Client: The target is a DUF1810 domain-containing protein: MQDDPHELKRFLAAQMPVFDTAVKELRAGRKESHWMWFVFPQLRCLGRSATAERYGIASLEEARAYLAHPVLGKRLEFATETVLSVDPPSLHTLFGSPDDLKFHSSMSLFDAADGSAHSVFRAALGRWFGGRSDEGTARLLGL

The starting binder is: MNLEDLKKLSEEEKKALLKEFMELVKAGKYEVEYGEDYLDDLYFKFAEFIEEKFGVSHDDAVYWMGLVDFTKLIKEYYKNQ

This is the structural model for those sequences.
Amino acid sequence: MQDDPHELKRFLAAQMPVFDTAVKELRAGRKESHWMWFVFPQLRCLGRSATAERYGIASLEEARAYLAHPVLGKRLEFATETVLSVDPPSLHTLFGSPDDLKFHSSMSLFDAADGSAHSVFRAALGRWFGGRSDEGTARLLGL
Amino acid sequence: MNLEDLKKLSEEEKKALLKEFMELVKAGKYEVEYGEDYLDDLYFKFAEFIEEKFGVSHDDAVYWMGLVDFTKLIKEYYKNQ
Repeated sequence: MQDDPHELKRFLAAQMPVFDTAVKELRAGRKESHWMWFVFPQLRCLGRSATAERYGIASLEEARAYLAHPVLGKRLEFATETVLSVDPPSLHTLFGSPDDLKFHSSMSLFDAADGSAHSVFRAALGRWFGGRSDEGTARLLGL
Repeated sequence: MNLEDLKKLSEEEKKALLKEFMELVKAGKYEVEYGEDYLDDLYFKFAEFIEEKFGVSHDDAVYWMGLVDFTKLIKEYYKNQ
């Protein structure tokens, strides 16, 4: 499909200069720069800002399209695997506030979009959140 | 001005642009949302300022923001207040 009905190119443009930095910071165990909205997107309705409007995921259908995207989906899986490979004292140490909560929301969304019992996003929910989805995300998706 | 021209801006020029933007924030032109996302909202409102000032696309402004060490710029701005 050559069409981009969800305007996923906005994530490609935003990620291009920062994705390698994001991975480096994750591997070092501490996020220090501004990439959360691009690398670990969450549902649009959870935020109130212009940023949430621009870089929020509008629907489960968009999240599925994001995962199916040959670049974006692989980057999200890789970034999630990177979080799973580090051992910070807490997720708060890695992401800070409120990005630790955004990570929970993002993993909940993409676990739902993936649907596999073995998704990397479910593994992240298991490791950091007791296997529980973010309540706001679950409610908005009717789960 | 275009993205290639933005890439050529010096550190002093970036500092001056941030200072100009922060004065507009103080004047109420850019309504930055309070809360835990304050610095991210500031980051993206600065990108909007760059779009408006230089006539570049949103995607080009956000791309350029990814090349800018915004954490350093904003820290230096507040250090000098």

Consultant: Every structure and binding outcome here is predicted from a modelled interface, not measured.

Client: The first mutant changes the binder's K to E at position 26, E to S at position 36, Y to F at position 43 and Y to M at position 63. What happens?

Consultant: In the starting binder, E36 rests on target P98, Y43 on target H34, and Y63 on target M16 and P17, while K26 has no steady partner. Predicted affinity is much lower. The mutant has no reliable placement on the target, so the cause is unclear. The starting design remains the baseline.

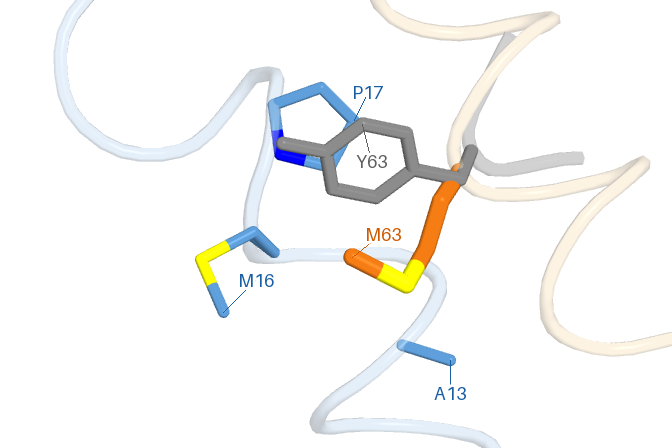
Y to M at position 63 beside target A13, M16 and P17, with the old side chain gray, the new one orange and target residues blue. Throughout, dashed lines are the polar contacts of just the one model drawn; some don't hold up in repeat predictions, and the text doesn't count them.

Client: What about D to E at position 40 with V to I at position 62?

Consultant: Binder D40, in helix 3, hydrogen-bonds to target H34 and forms a salt bridge with target K102, near the target's negative D99. Binder V62, in helix 4, lies against target A14 and F38. Predicted affinity is higher, and both edits enter the baseline. E40 keeps the same charged neighbours but hydrogen-bonds to target W37 instead, while I62 keeps valine's partners. Longer reach or fuller hydrophobic packing may help, though neither edit is isolated.

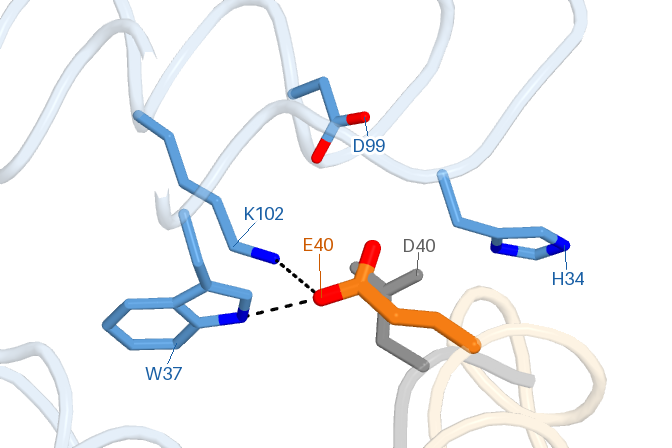
D to E at position 40, with target H34, W37, D99 and K102.

Client: And E to I at position 40?

Consultant: Binder E40 holds target W37 and K102. With isoleucine, predicted affinity is far lower, and E40 stays. No dependable bound structure emerges, plausibly because a hydrocarbon side chain can supply neither the hydrogen bond nor the salt bridge.

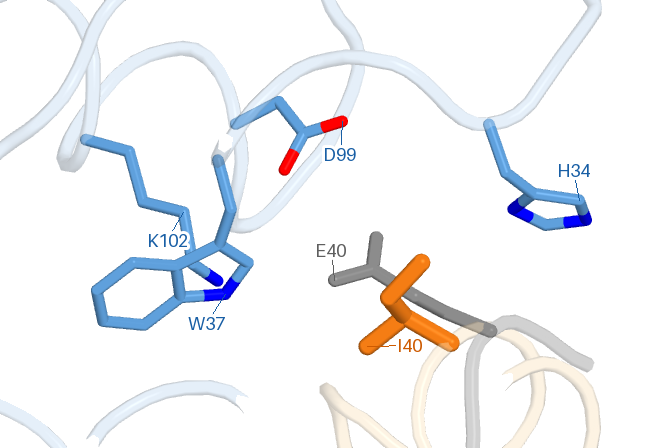
E to I at position 40, among target H34, W37, D99 and K102.

Client: How does T to N at position 71 fare?

Consultant: Binder T71, in helix 5, only grazes target E32. This mutant has higher predicted affinity and becomes the baseline. N71 hydrogen-bonds to the backbone of target E32 and to target H34. Asparagine's amide reaches farther than threonine's hydroxyl and offers separate donor and acceptor groups, which probably suits this polar loop.

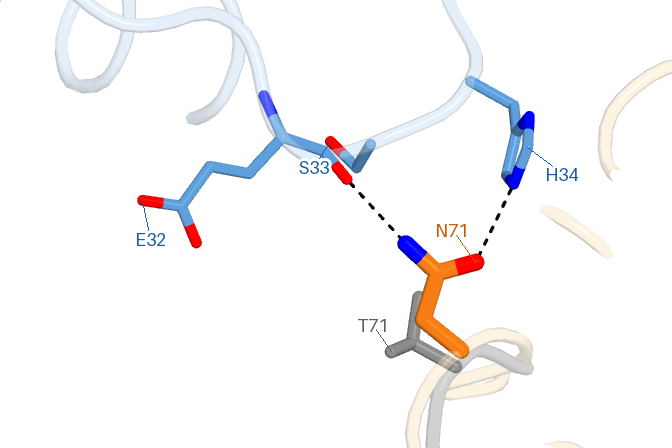
T to N at position 71, beside target E32, S33 and H34.

Client: What does Y to F at position 63 do?

Consultant: Binder Y63, in helix 4, sits against target M16 and P17. Predicted affinity is about the same, so the baseline keeps tyrosine. F63 touches the same pair, suggesting that the ring does the packing and the hydroxyl adds little.

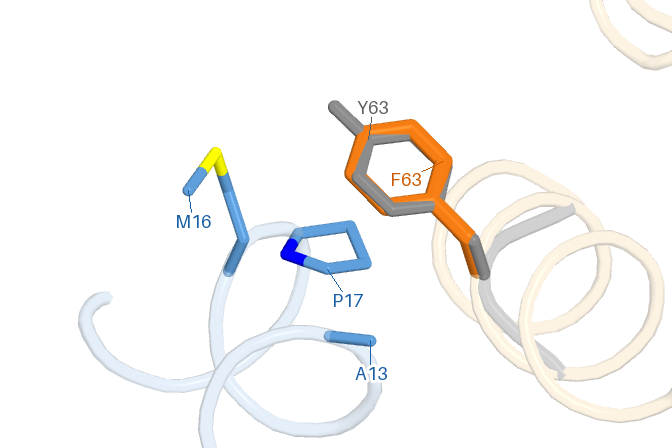
Y to F at position 63, near target A13, M16 and P17.

Client: And Y to G at position 34?

Consultant: Binder Y34 lies in a loop and makes no lasting contact with the target. Predicted affinity is essentially unchanged, and the baseline stands. G34 has no steady partner either, so the ring seems dispensable for the interface.

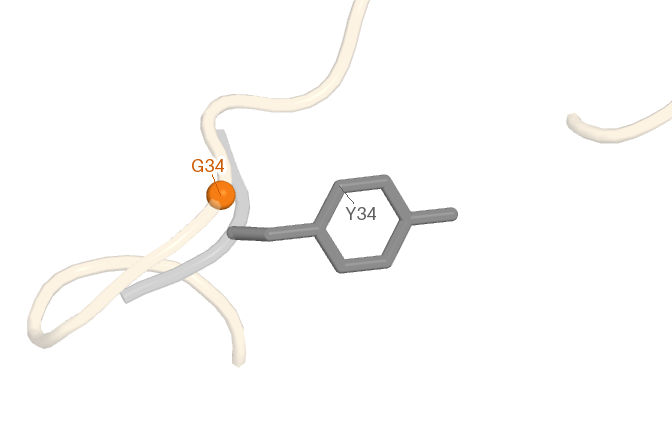
Y to G at position 34, with no target residue close enough to draw.

Client: Suppose we combine L to K at position 39, E to H at position 40, Y to I at position 43 and I to M at position 62?

Consultant: Binder L39 brushes target H34, and Y43 leans on it. Binder E40 engages target W37 and K102, and I62 meets target A14 and F38. Predicted affinity is much lower, so nothing carries forward. The bound arrangement is uncertain; losing the acid at position 40 is one plausible cause among several.

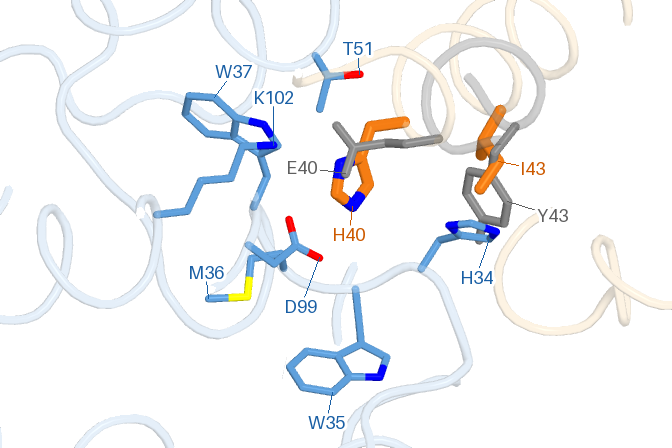
E to H at position 40 and Y to I at position 43, with target residues including H34, W37, D99 and K102.

Client: What about E to Q at position 40 and N to L at position 71?

Consultant: Binder E40 bonds to target W37 and K102, and binder N71 to target H34 and the E32 backbone. The pair gives far lower predicted affinity and is dropped. There is no trustworthy complex to inspect, but glutamine lacks the charge for a salt bridge, and leucine's side chain cannot hydrogen-bond. Either loss could matter.

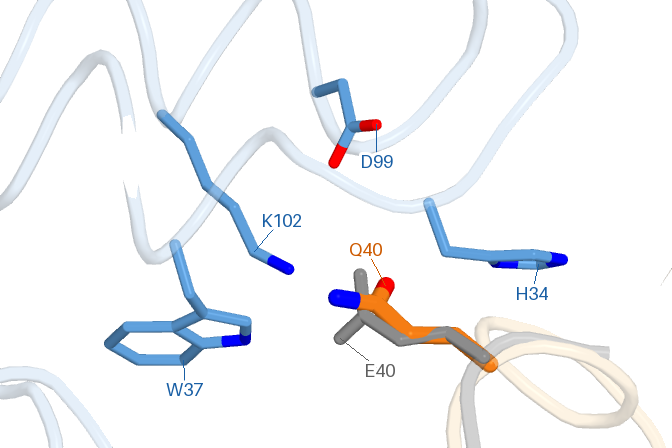
E to Q at position 40, laid onto the baseline's pose, with target H34, W37, D99 and K102.

Client: And L to F at position 39 with Y to R at position 43?

Consultant: Both old residues, in binder helix 3, touch target H34, L39 only lightly. Predicted affinity is much lower, leaving the baseline as it is. The mutant finds no convincing position. Arginine may replace the ring's packing poorly, or phenylalanine may crowd the site.

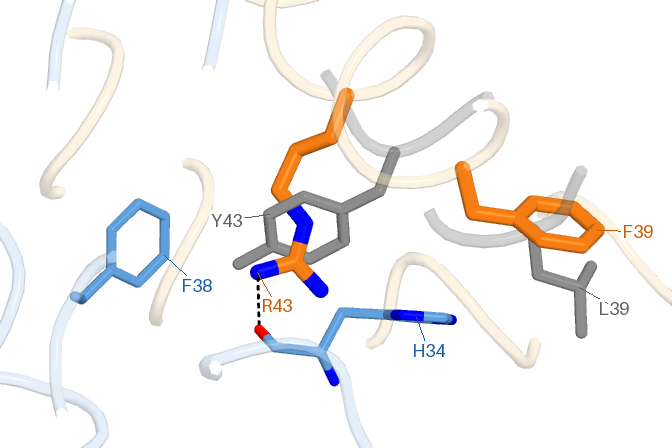
Y to R at position 43 and L to F at position 39, near target H34 and F38.

Client: What comes of E to M at position 40, Y to H at position 43, G to Y at position 66 and N to Y at position 71?

Consultant: Binder E40 links to target W37 and K102, Y43 rests on target H34, G66 skims target P17 and V18, and N71 bonds to target E32 and H34. Predicted affinity is far lower, and the edits are discarded. With no clear docking, lost polar bonds and added bulk are only possible explanations.

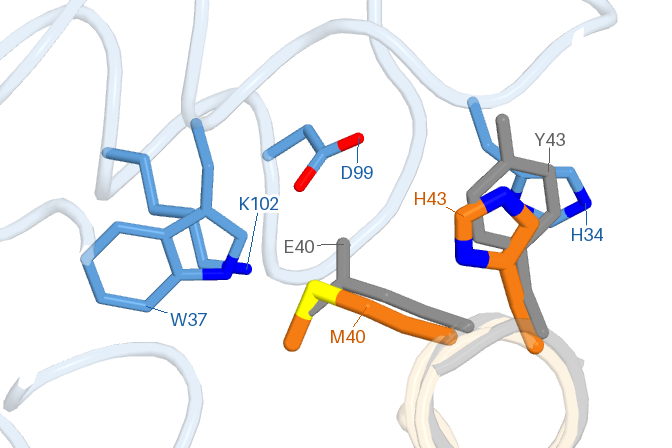
E to M at position 40 and Y to H at position 43, laid onto the baseline's pose, with target H34, W37, D99 and K102.

Client: How about N to H at position 71 alone?

Consultant: Binder N71 hydrogen-bonds to both target H34 and the backbone of target E32. Histidine makes predicted affinity much lower, so N71 stays. H71 keeps the backbone bond but loses the one to H34. Elsewhere, binder E36 trades packing against target S97 for a hydrogen bond with it. The likely lesson is that a compact amide can satisfy both partners where the ring cannot.

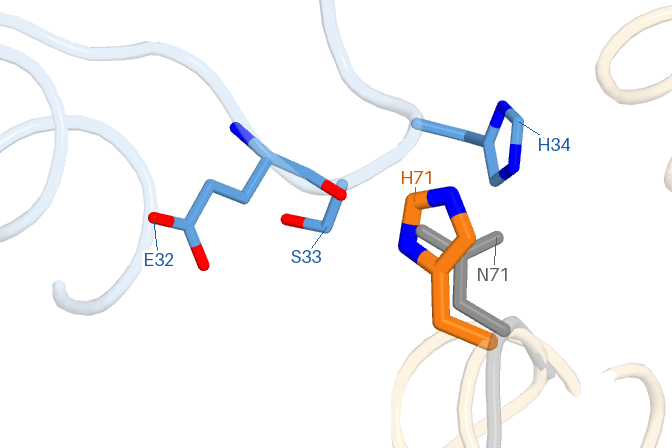
N to H at position 71, beside target E32, S33 and H34.

Client: Next is E to M at position 36, L to F at position 39, E to S at position 40 and N to G at position 71. What follows?

Consultant: Binder E36 now rests on target S97, and L39 grazes target H34. Binder E40 bonds to target W37 and K102, and N71 to target E32 and H34. Predicted affinity comes out far lower, and the baseline holds. The new contacts are unresolved, though serine is short and uncharged and glycine has no side chain, so both polar anchors are probably lost.

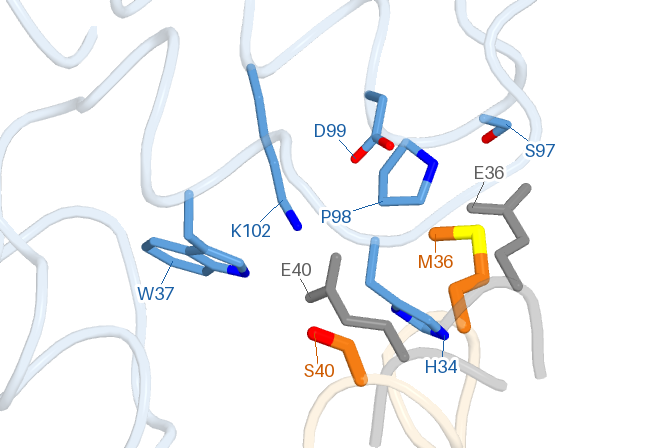
E to S at position 40 and E to M at position 36, with target H34, W37, S97, P98, D99 and K102.

Client: What about Y to G at position 34, D to N at position 37, D to E at position 59 and Y to F at position 63?

Consultant: Binder Y34 has no steady partner, and D37 lies against target P98, near the like charge of target D99. Binder D59 touches target A13 and forms a salt bridge with target R54, while Y63 covers target M16 and P17. Predicted affinity is higher, and all four edits join the baseline.

G34 remains free, N37 only brushes P98, E59 keeps A13 but loses the salt bridge, and F63 packs as tyrosine does. Easing repulsion from target D99 may help, especially as the edits at positions 34 and 63 are neutral alone. Still, no new contact explains the gain, and no single edit can take the credit.

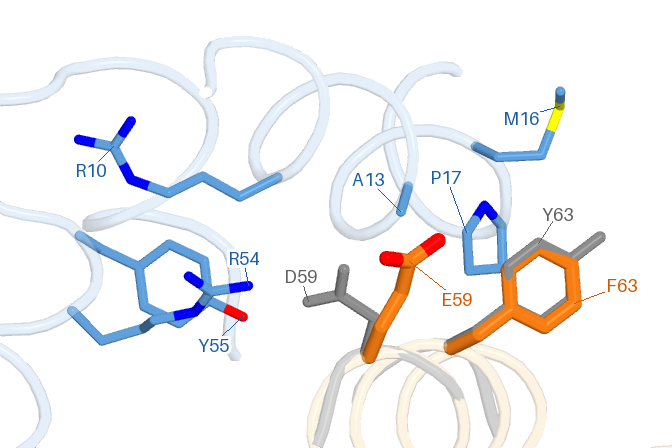
Y to F at position 63 and D to E at position 59, with target R10, A13, M16, P17, R54 and Y55.

Client: And E to K at position 40?

Consultant: Binder E40 sits near target D99 while bonding to target W37 and K102. Reversing its charge leaves predicted affinity much lower, so glutamate is retained. No reliable binding mode appears. Lysine might attract D99, but it would also face the positive K102, and that salt bridge seems to matter more.

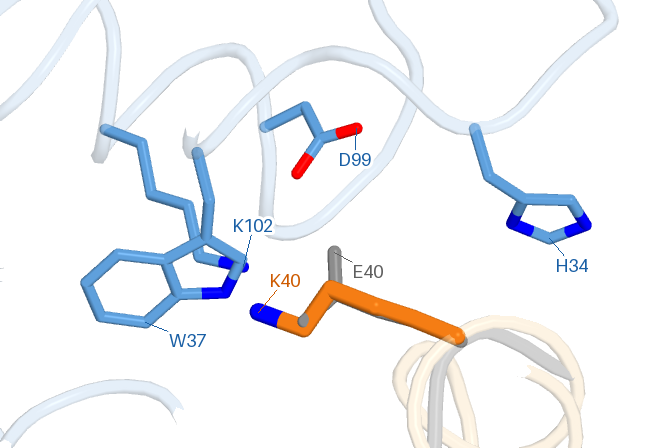
E to K at position 40, laid onto the baseline's pose, with target H34, W37, D99 and K102.

Client: What happens with E to N at position 36, H to L at position 58, I to V at position 62 and L to V at position 67?

Consultant: Binder E36 touches target S97. In binder helix 4, H58 lies against target R54 and Y55 and hydrogen-bonds to the latter, I62 meets target A14 and F38, and L67 meets target P17. Predicted affinity is far lower, and none of these is kept.

N36 adds a hydrogen bond to S97, L58 retains only R54, V62 touches F38 and Y55 but not A14, and V67 still reaches P17. Binder E59 loses target A13, while binder E33 gains a salt bridge with target R48 and binder E48 gains hydrogen bonds to target T51. Those gains apparently cannot offset the lost Y55 bond and smaller side chains along helix 4.

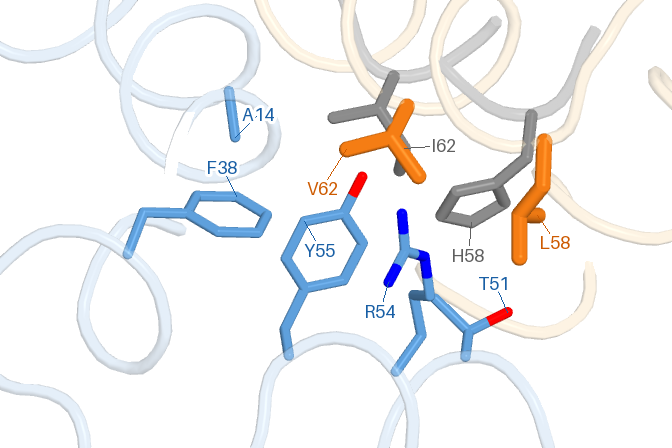
I to V at position 62 and H to L at position 58, with target A14, F38, T51, R54 and Y55.

Client: And L to A at position 39, F to L at position 44, I to V at position 62 and N to S at position 71?

Consultant: Binder L39 skims target H34, and F44 nestles against target W37, F38 and T51. Binder I62 contacts target A14 and F38, and N71 bonds to target E32 and H34. The result is much lower predicted affinity, with the baseline unchanged. The mutant's placement is uncertain, but every edit shortens a side chain, which could leave gaps.

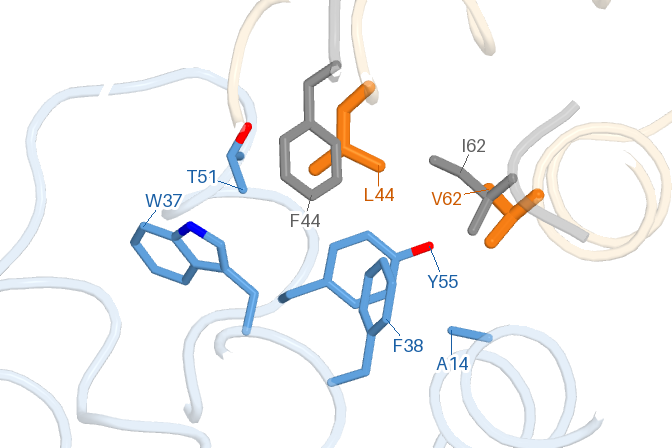
F to L at position 44 and I to V at position 62, with target A14, W37, F38, T51 and Y55.

Client: What about E to Y at position 36, E to R at position 48, E to M at position 59 and G to K at position 66?

Consultant: Binder E36 rests on target S97 and E59 on target A13. Binder E48 just reaches target A50, and G66 grazes target P17 and V18. Predicted affinity is far lower, so these are set aside. No credible complex shows why, although extra bulk and a shift toward positive charge are candidates.

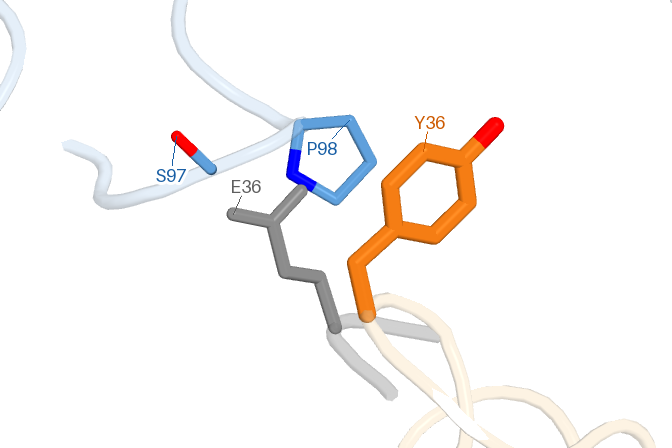
E to Y at position 36, laid onto the baseline's pose, beside target S97 and P98.

Client: Which design is best overall?

Consultant: The current baseline, carrying G34, N37, E40, E59, I62, F63 and N71. Its predicted affinity is much higher than the starting binder's, and its interface is modelled with confidence.

Its sequence is: MNLEDLKKLSEEEKKALLKEFMELVKAGKYEVEGGENYLEDLYFKFAEFIEEKFGVSHEDAIFWMGLVDFNKLIKEYYKNQ

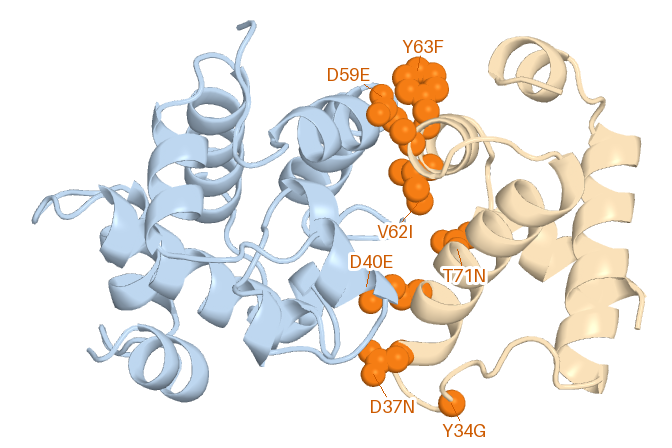
The whole final complex, with the target pale blue, the binder pale orange and side chains that differ from the start as orange spheres.

Client: So what does this target want from a binder?

Consultant: The predictions favor two polar anchors on the binder: glutamate at position 40 for target W37 and K102, and asparagine at position 71 for target H34 and the E32 backbone. At position 63, either tyrosine or phenylalanine suits target M16 and P17.

On the weaker evidence of combined edits, they favor aromatic rings at position 43, against target H34, and position 44, against target W37, F38 and T51. Helix 4 does best with histidine at 58 for target R54 and Y55, isoleucine at 62 for target A14 and F38, and leucine at 67 for target P17. A neutral residue at position 37 may ease repulsion from target D99.

The predictions argue against isoleucine or lysine at position 40 and histidine at position 71. More tentatively, they discourage removing the acid at position 40 by any route, or shrinking several packing side chains at once.